Scientist: A histidine on a target helix, ringed by binder side chains, marks this site on a DUF1330 domain-containing protein from Planctomycetota.

The target sequence, possibly one domain of the protein, is: MIVVLNLFDIVPGKQKEYAEYLRRVQPILDRYGAKVLLYGRTRQVYMGGCTQEYCGLIGYRELDDLRKLSHDPEFAAIRPLRDDSTTNYVLTAIEGFPTMNDAAEYLEGL

The starting minibinder is: SYELFEESARVAARRSNADLIRAGLEVGRRHLPKRPERLRQFEELLERYRGDHPALFEAAFDFLAYNVGVEGTREFRAELQ

Predicted complex (target, then binder):
Amino acid sequence: MIVVLNLFDIVPGKQKEYAEYLRRVQPILDRYGAKVLLYGRTRQVYMGGCTQEYCGLIGYRELDDLRKLSHDPEFAAIRPLRDDSTTNYVLTAIEGFPTMNDAAEYLEGL
Amino acid sequence: SYELFEESARVAARRSNADLIRAGLEVGRRHLPKRPERLRQFEELLERYRGDHPALFEAAFDFLAYNVGVEGTREFRAELQ
């Protein structure tokens, strides 16, 4: 499974524009089998320099589904709505390990 | 497997790591002139993978696909041909 990590701020005064992006993007994500695992806001920072107020975790079956989404013309049409309503944006695709033991085994084989 | 990715991978397999970086940045500068933070992030990403040809290609393709779309990935392939 691939999880896309989103960390971002919303541009002051553009909350409604970003909300419209969320409503528009949901059916597009559904087309590619994407699942919203979490959408939330930062509650407390414990370490590191993360200052973003919002977080989204979107799951995909595989990286190729994200590649197909990236080339979808409906997604392209709404990309400016997100890009113009958000700032300080971090977006990273993450390959998940099924368990902490699986992750440990991967690290031990490096 | 995604056909556009595989087509680009075949072209990229005949090019050096330096060619991938050059082509990626040319397309990035063409499409992201008002996004200096994003272009800087792309430069850092390419440097992270400069020594690993398969990973470098994948990173360049996926960044351009997501941030630019089909025009980005088609131009990337064209720059490598």

Colleague: That is H71, with the target's R67 nearby. All structures and binding effects here are computed predictions, not measurements. Each variant is compared with the template, the best design so far.

Scientist: What about R to K at position 35 and E to Q at position 37? In this binder loop, R35 forms a salt bridge with target D83, and E37 grazes target N88.

Colleague: The predicted effect is neutral, so the template stays. K35 only brushes D83 and Q37 has no steady partner, suggesting that this bridge is dispensable.

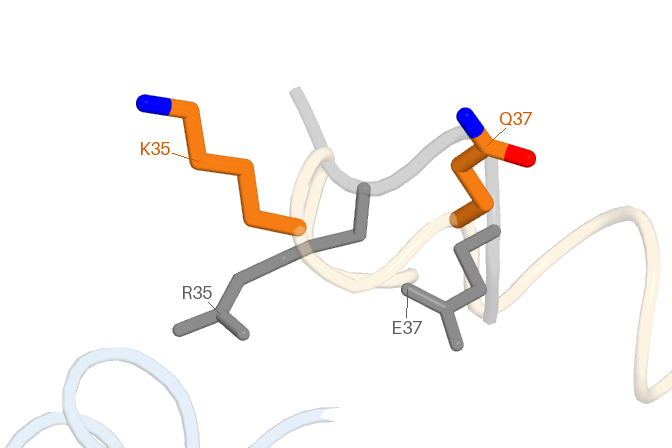
R to K at position 35 and E to Q at position 37, with the old binder overlaid on the new pose, old side chains gray, new ones orange, and no target residues (otherwise blue) within range. In every panel, a dashed line is a polar contact in that particular model; the text goes by what most predictions agree on, which may be fewer bonds.

Scientist: And R to G at position 38 with E to Y at position 58? These helical residues form salt bridges with target D83 and R67, respectively.

Colleague: The predicted effect is strongly negative. The binder cannot be placed reliably, perhaps because both charge pairs are removed.

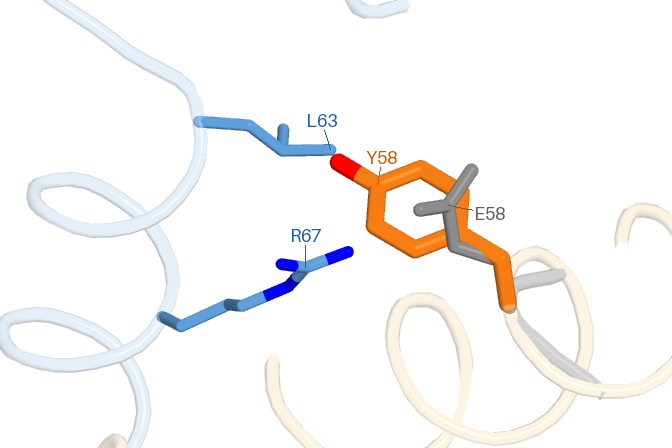
E to Y at position 58, overlaid on the earlier pose beside target L63 and R67.

Scientist: What of V to I at position 70, where helix 5 rests against target H71?

Colleague: Its predicted effect is positive, making this the template. Isoleucine keeps that contact, and its extra carbon may fill the space beside the ring better.

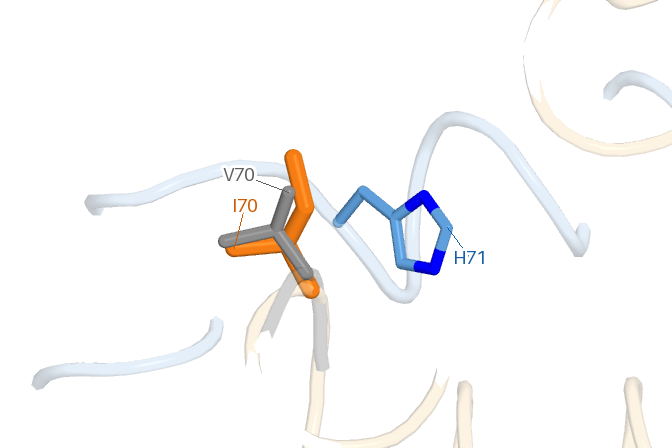
V to I at position 70, beside target H71.

Scientist: Then R to A at position 38 and I to Q at position 70? R38 pairs with target D83, near the like-charged R82, while I70 meets H71.

Colleague: The prediction is negative. Q70 still touches H71, A38 has no lasting contact, and binder R35 switches its bridge from target D84 to D83. Lost charge or added polarity could be responsible.

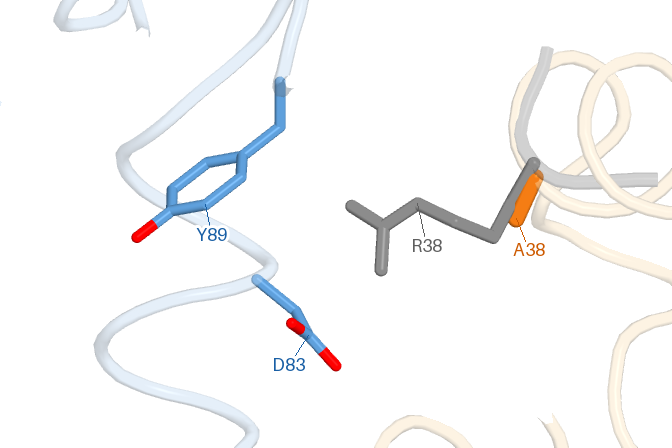
R to A at position 38, with target D83 and Y89.

Scientist: How about A to D at position 65 and T to L at position 73? A65 skims target S70, H71 and R79, and T73 hydrogen-bonds to H71.

Colleague: Their predicted effect is strongly negative, and no dependable pose emerges. Aspartate may put charge in a tight space, and leucine lacks threonine's hydroxyl.

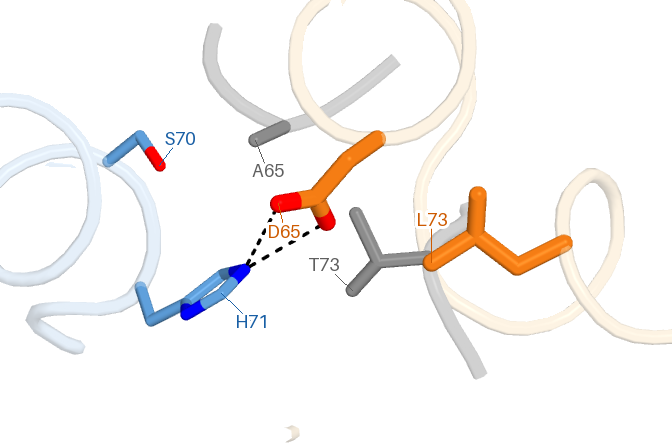
A to D at position 65 and T to L at position 73, with target S70 and H71.

Scientist: And S to M at position 1 with F to Y at position 61? S1 grazes target D64, while F61, in helix 4, lies against R67 and H71.

Colleague: A large negative effect is predicted. M1 finds no steady partner, Y61 hydrogen-bonds to H71 but leaves R67, and binder Y66 loses target R82. The added hydroxyl may disturb how helix 4 sits.

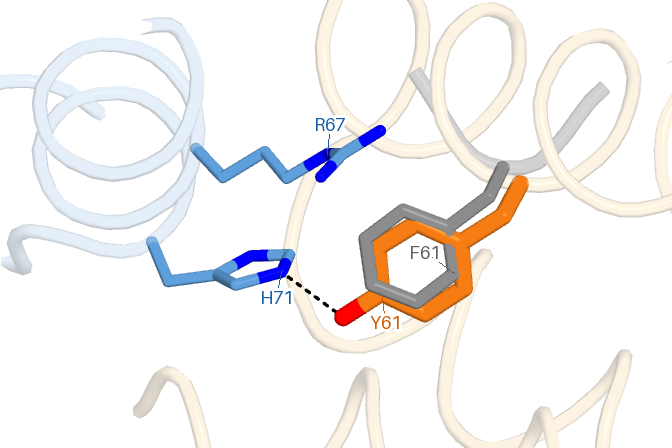
F to Y at position 61, with target R67 and H71.

Scientist: What does L to T at position 4 do? This helix 1 leucine touches target H71.

Colleague: It has a negative predicted effect. Threonine still reaches H71, but binder Y2 stops packing against target D64, and binder Q41 loses its hydrogen bond to target Y89's backbone. A larger nonpolar residue may seat this end better.

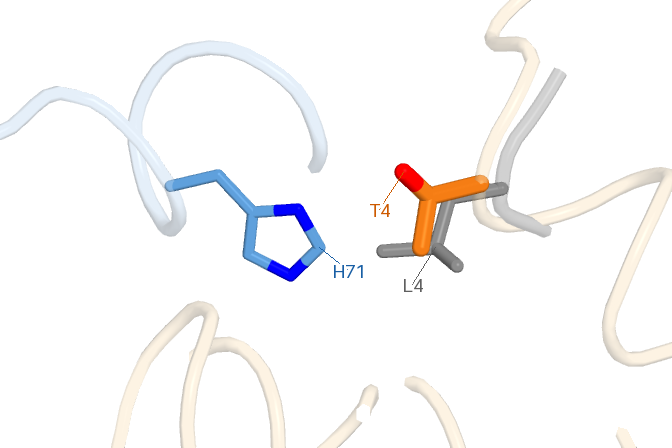
L to T at position 4, beside target H71.

Scientist: Consider E to L at position 37 and D to N at position 62. E37 brushes target N88, and D62, in helix 4, forms a salt bridge with R67.

Colleague: The predicted effect is sharply negative, with the binder's placement uncertain. Neutralizing R67's partner is a plausible cause, though the changes are not separated.

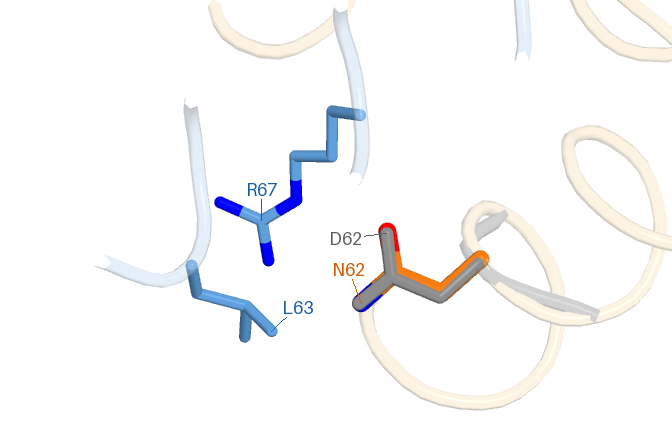
D to N at position 62, overlaid on the earlier pose near target L63 and R67.

Scientist: What about Y to D at position 2 and N to F at position 67? Y2 contacts target D64, R67, K68 and H71, while binder N67 hardly reaches target R79.

Colleague: Together they have a positive predicted effect, and both enter the template. D2 keeps the hydrogen bonds to D64 and H71 and packs against R67, while F67 meets target L91. Either favorable charge or new hydrophobic packing could help.

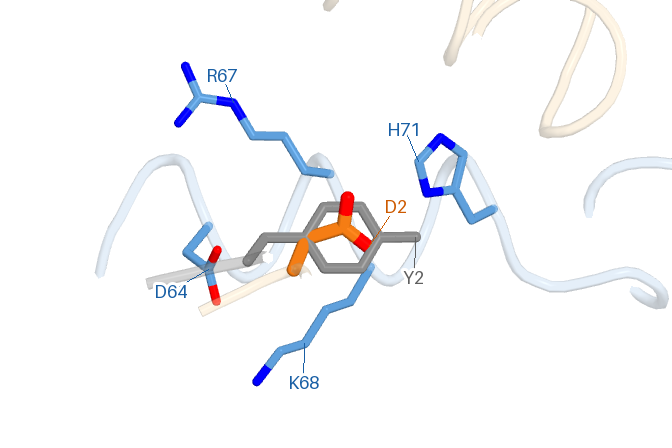
Y to D at position 2, with target D64, R67, K68 and H71.

Scientist: And R to K at position 38 with A to R at position 65? R38 pairs with target D83, and A65 lightly touches S70 and H71.

Colleague: The prediction is strongly negative, with no trustworthy pose. Arginine may crowd position 65, or lysine may lack the reach needed at 38.

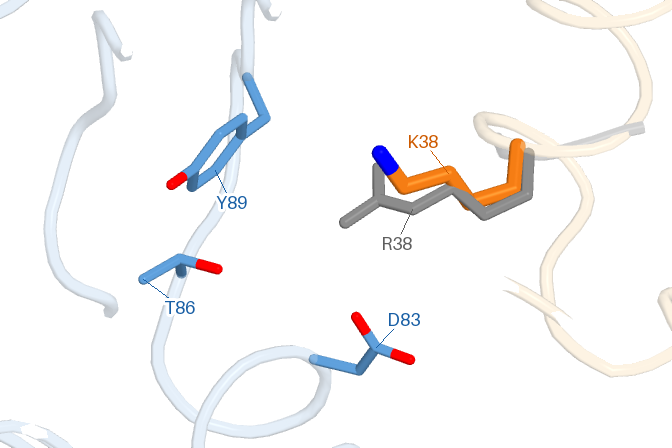
R to K at position 38, overlaid on the earlier pose near target D83, T86 and Y89.

Scientist: How does D to E at position 62 fare, given the aspartate's bridge to target R67?

Colleague: Its predicted effect is strongly negative. The bridge survives, but binder L4 loses H71. The longer side chain may displace the binder, so charge alone seems insufficient.

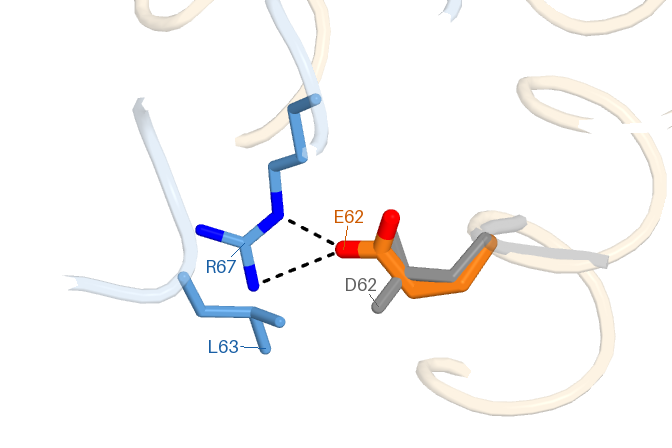
D to E at position 62, with target L63 and R67.

Scientist: What of Y to F at position 66 and F to N at position 67? Y66 nestles among target L66, F75, R82 and L91, hydrogen-bonding to R82. F67 touches L91.

Colleague: The predicted effect is neutral, leaving the template unchanged. F66 packs against R82 and L91 and makes backbone hydrogen bonds with R79 and R82, while N67 just grazes R79 and D83. Those bonds may offset the lost contacts.

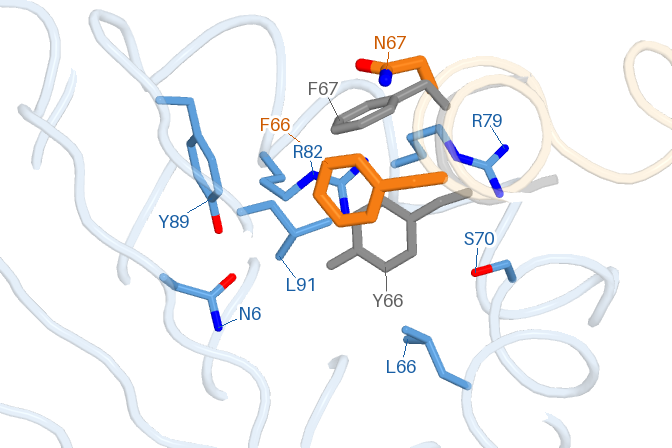
Y to F at position 66 and F to N at position 67, with target residues including L66, R79, R82 and L91.

Scientist: Then R to L at position 38 and V to D at position 68? R38 bridges to target D83, and V68 has a backbone hydrogen bond with target R79.

Colleague: A strongly negative effect is predicted. The binder shifts, and neither new residue holds a contact. The missing bridge or the new charge in helix 4 could explain it.

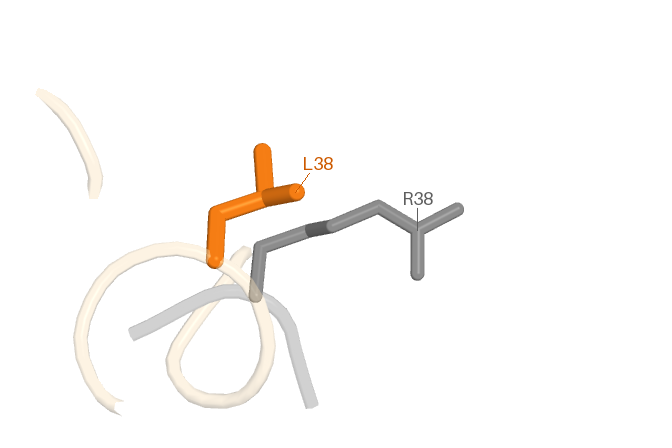
R to L at position 38, with the old binder overlaid on the new pose and no target residue within range.

Scientist: And P to A at position 54 with R to L at position 77? They sit in helices 4 and 5, without steady target contacts.

Colleague: The predicted effect is positive, and both join the template. Neither new residue engages the target, so contacts don't explain it. Replacing proline might steady helix 4.

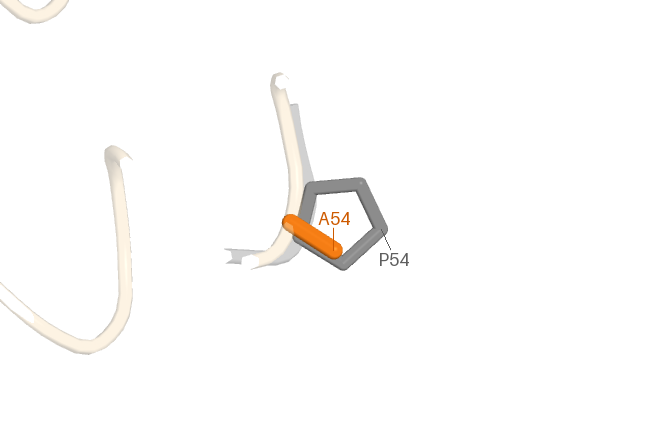
P to A at position 54, with no target residue close enough to show.

Scientist: What about D to N at position 62 with Y to F at position 66? D62 pairs with target R67, and Y66 lies among target L66, F75, R82 and L91.

Colleague: Here the predicted effect is strongly negative. N62 trades the salt bridge for a hydrogen bond, F66 loses F75, and binder D2 leaves R67. Since F66 is tolerated in another variant, the lost charge is the likelier cause.

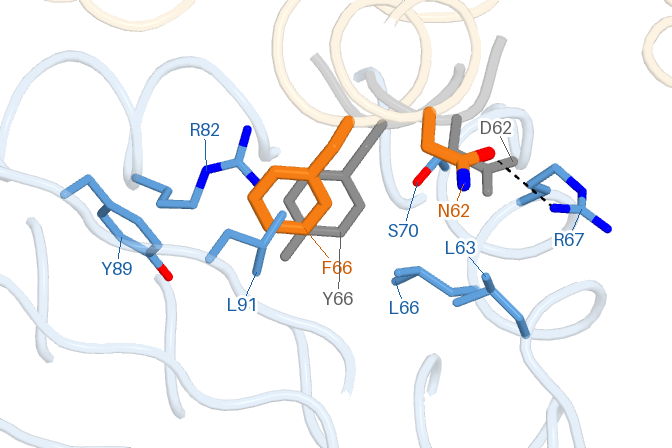
D to N at position 62 and Y to F at position 66, with target residues including L66, R67, R82 and L91.

Scientist: Consider F to K at position 5 and R to E at position 38. F5 leans on target R67, and R38 pairs with D83.

Colleague: The prediction is heavily negative, and the pose is unresolved. Both changes could bring like charges together.

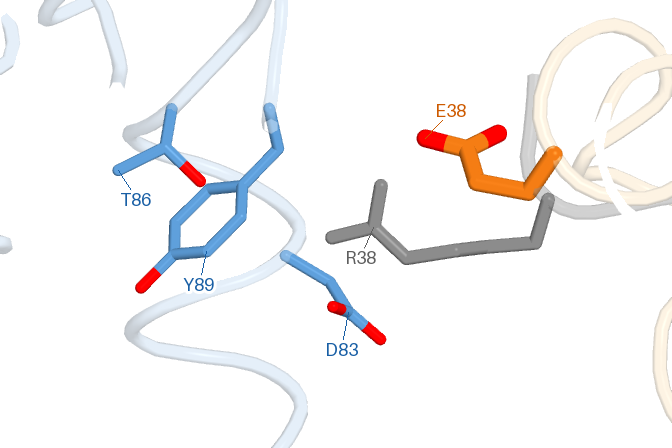
R to E at position 38, overlaid on the earlier pose near target D83, T86 and Y89.

Scientist: And R to E at position 38 with I to M at position 70, where the old residues meet target D83 and H71?

Colleague: Their predicted effect is strongly negative. M70 keeps H71, but E38 merely skims target T87, N88 and Y89. Binder P36 loses D83, and F67 loses L91. Repulsion from D83 is plausible, though methionine may contribute.

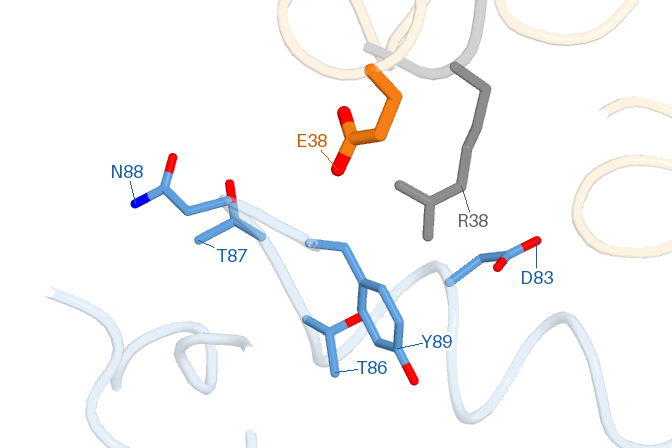
R to E at position 38, with target D83, T86, T87, N88 and Y89.

Scientist: Which design is best overall?

Colleague: The one carrying D2, A54, F67, I70 and L77. Its modelled interface is confident, and its predicted effect relative to the start is strongly positive: SDELFEESARVAARRSNADLIRAGLEVGRRHLPKRPERLRQFEELLERYRGDHAALFEAAFDFLAYFVGIEGTREFLAELQ

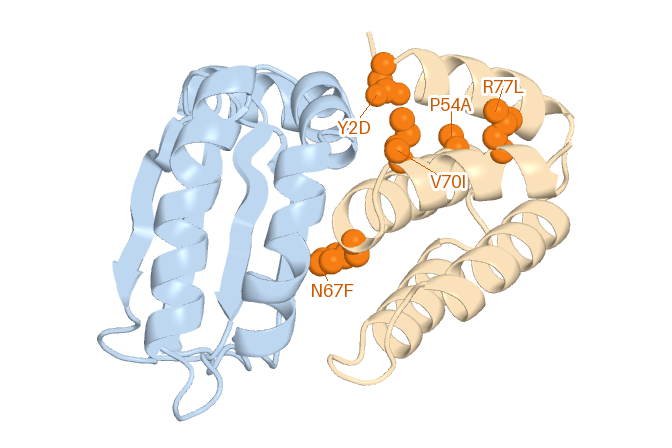
The final complex, with the target pale blue, the binder pale orange and side chains that differ from the start as orange spheres.

Scientist: So what does this target want from a binder?

Colleague: The predictions favor surrounding target R67 with binder F5 and the acids E58 and D62, with aspartate specifically at 62. Around target H71, they favor nonpolar L4, F61 and I70, plus hydrogen bonds from D2 and T73. An aromatic ring at binder position 66 suits the patch by target R82 and L91, and arginine at 38 suits target D83.

They disfavor lengthening or neutralizing D62, replacing R38, putting bulk or charge at 65, and making the nonpolar contacts polar. Apart from glutamate at 62 and threonine at 4, those cautions rest on paired changes, so each residue's share remains an inference.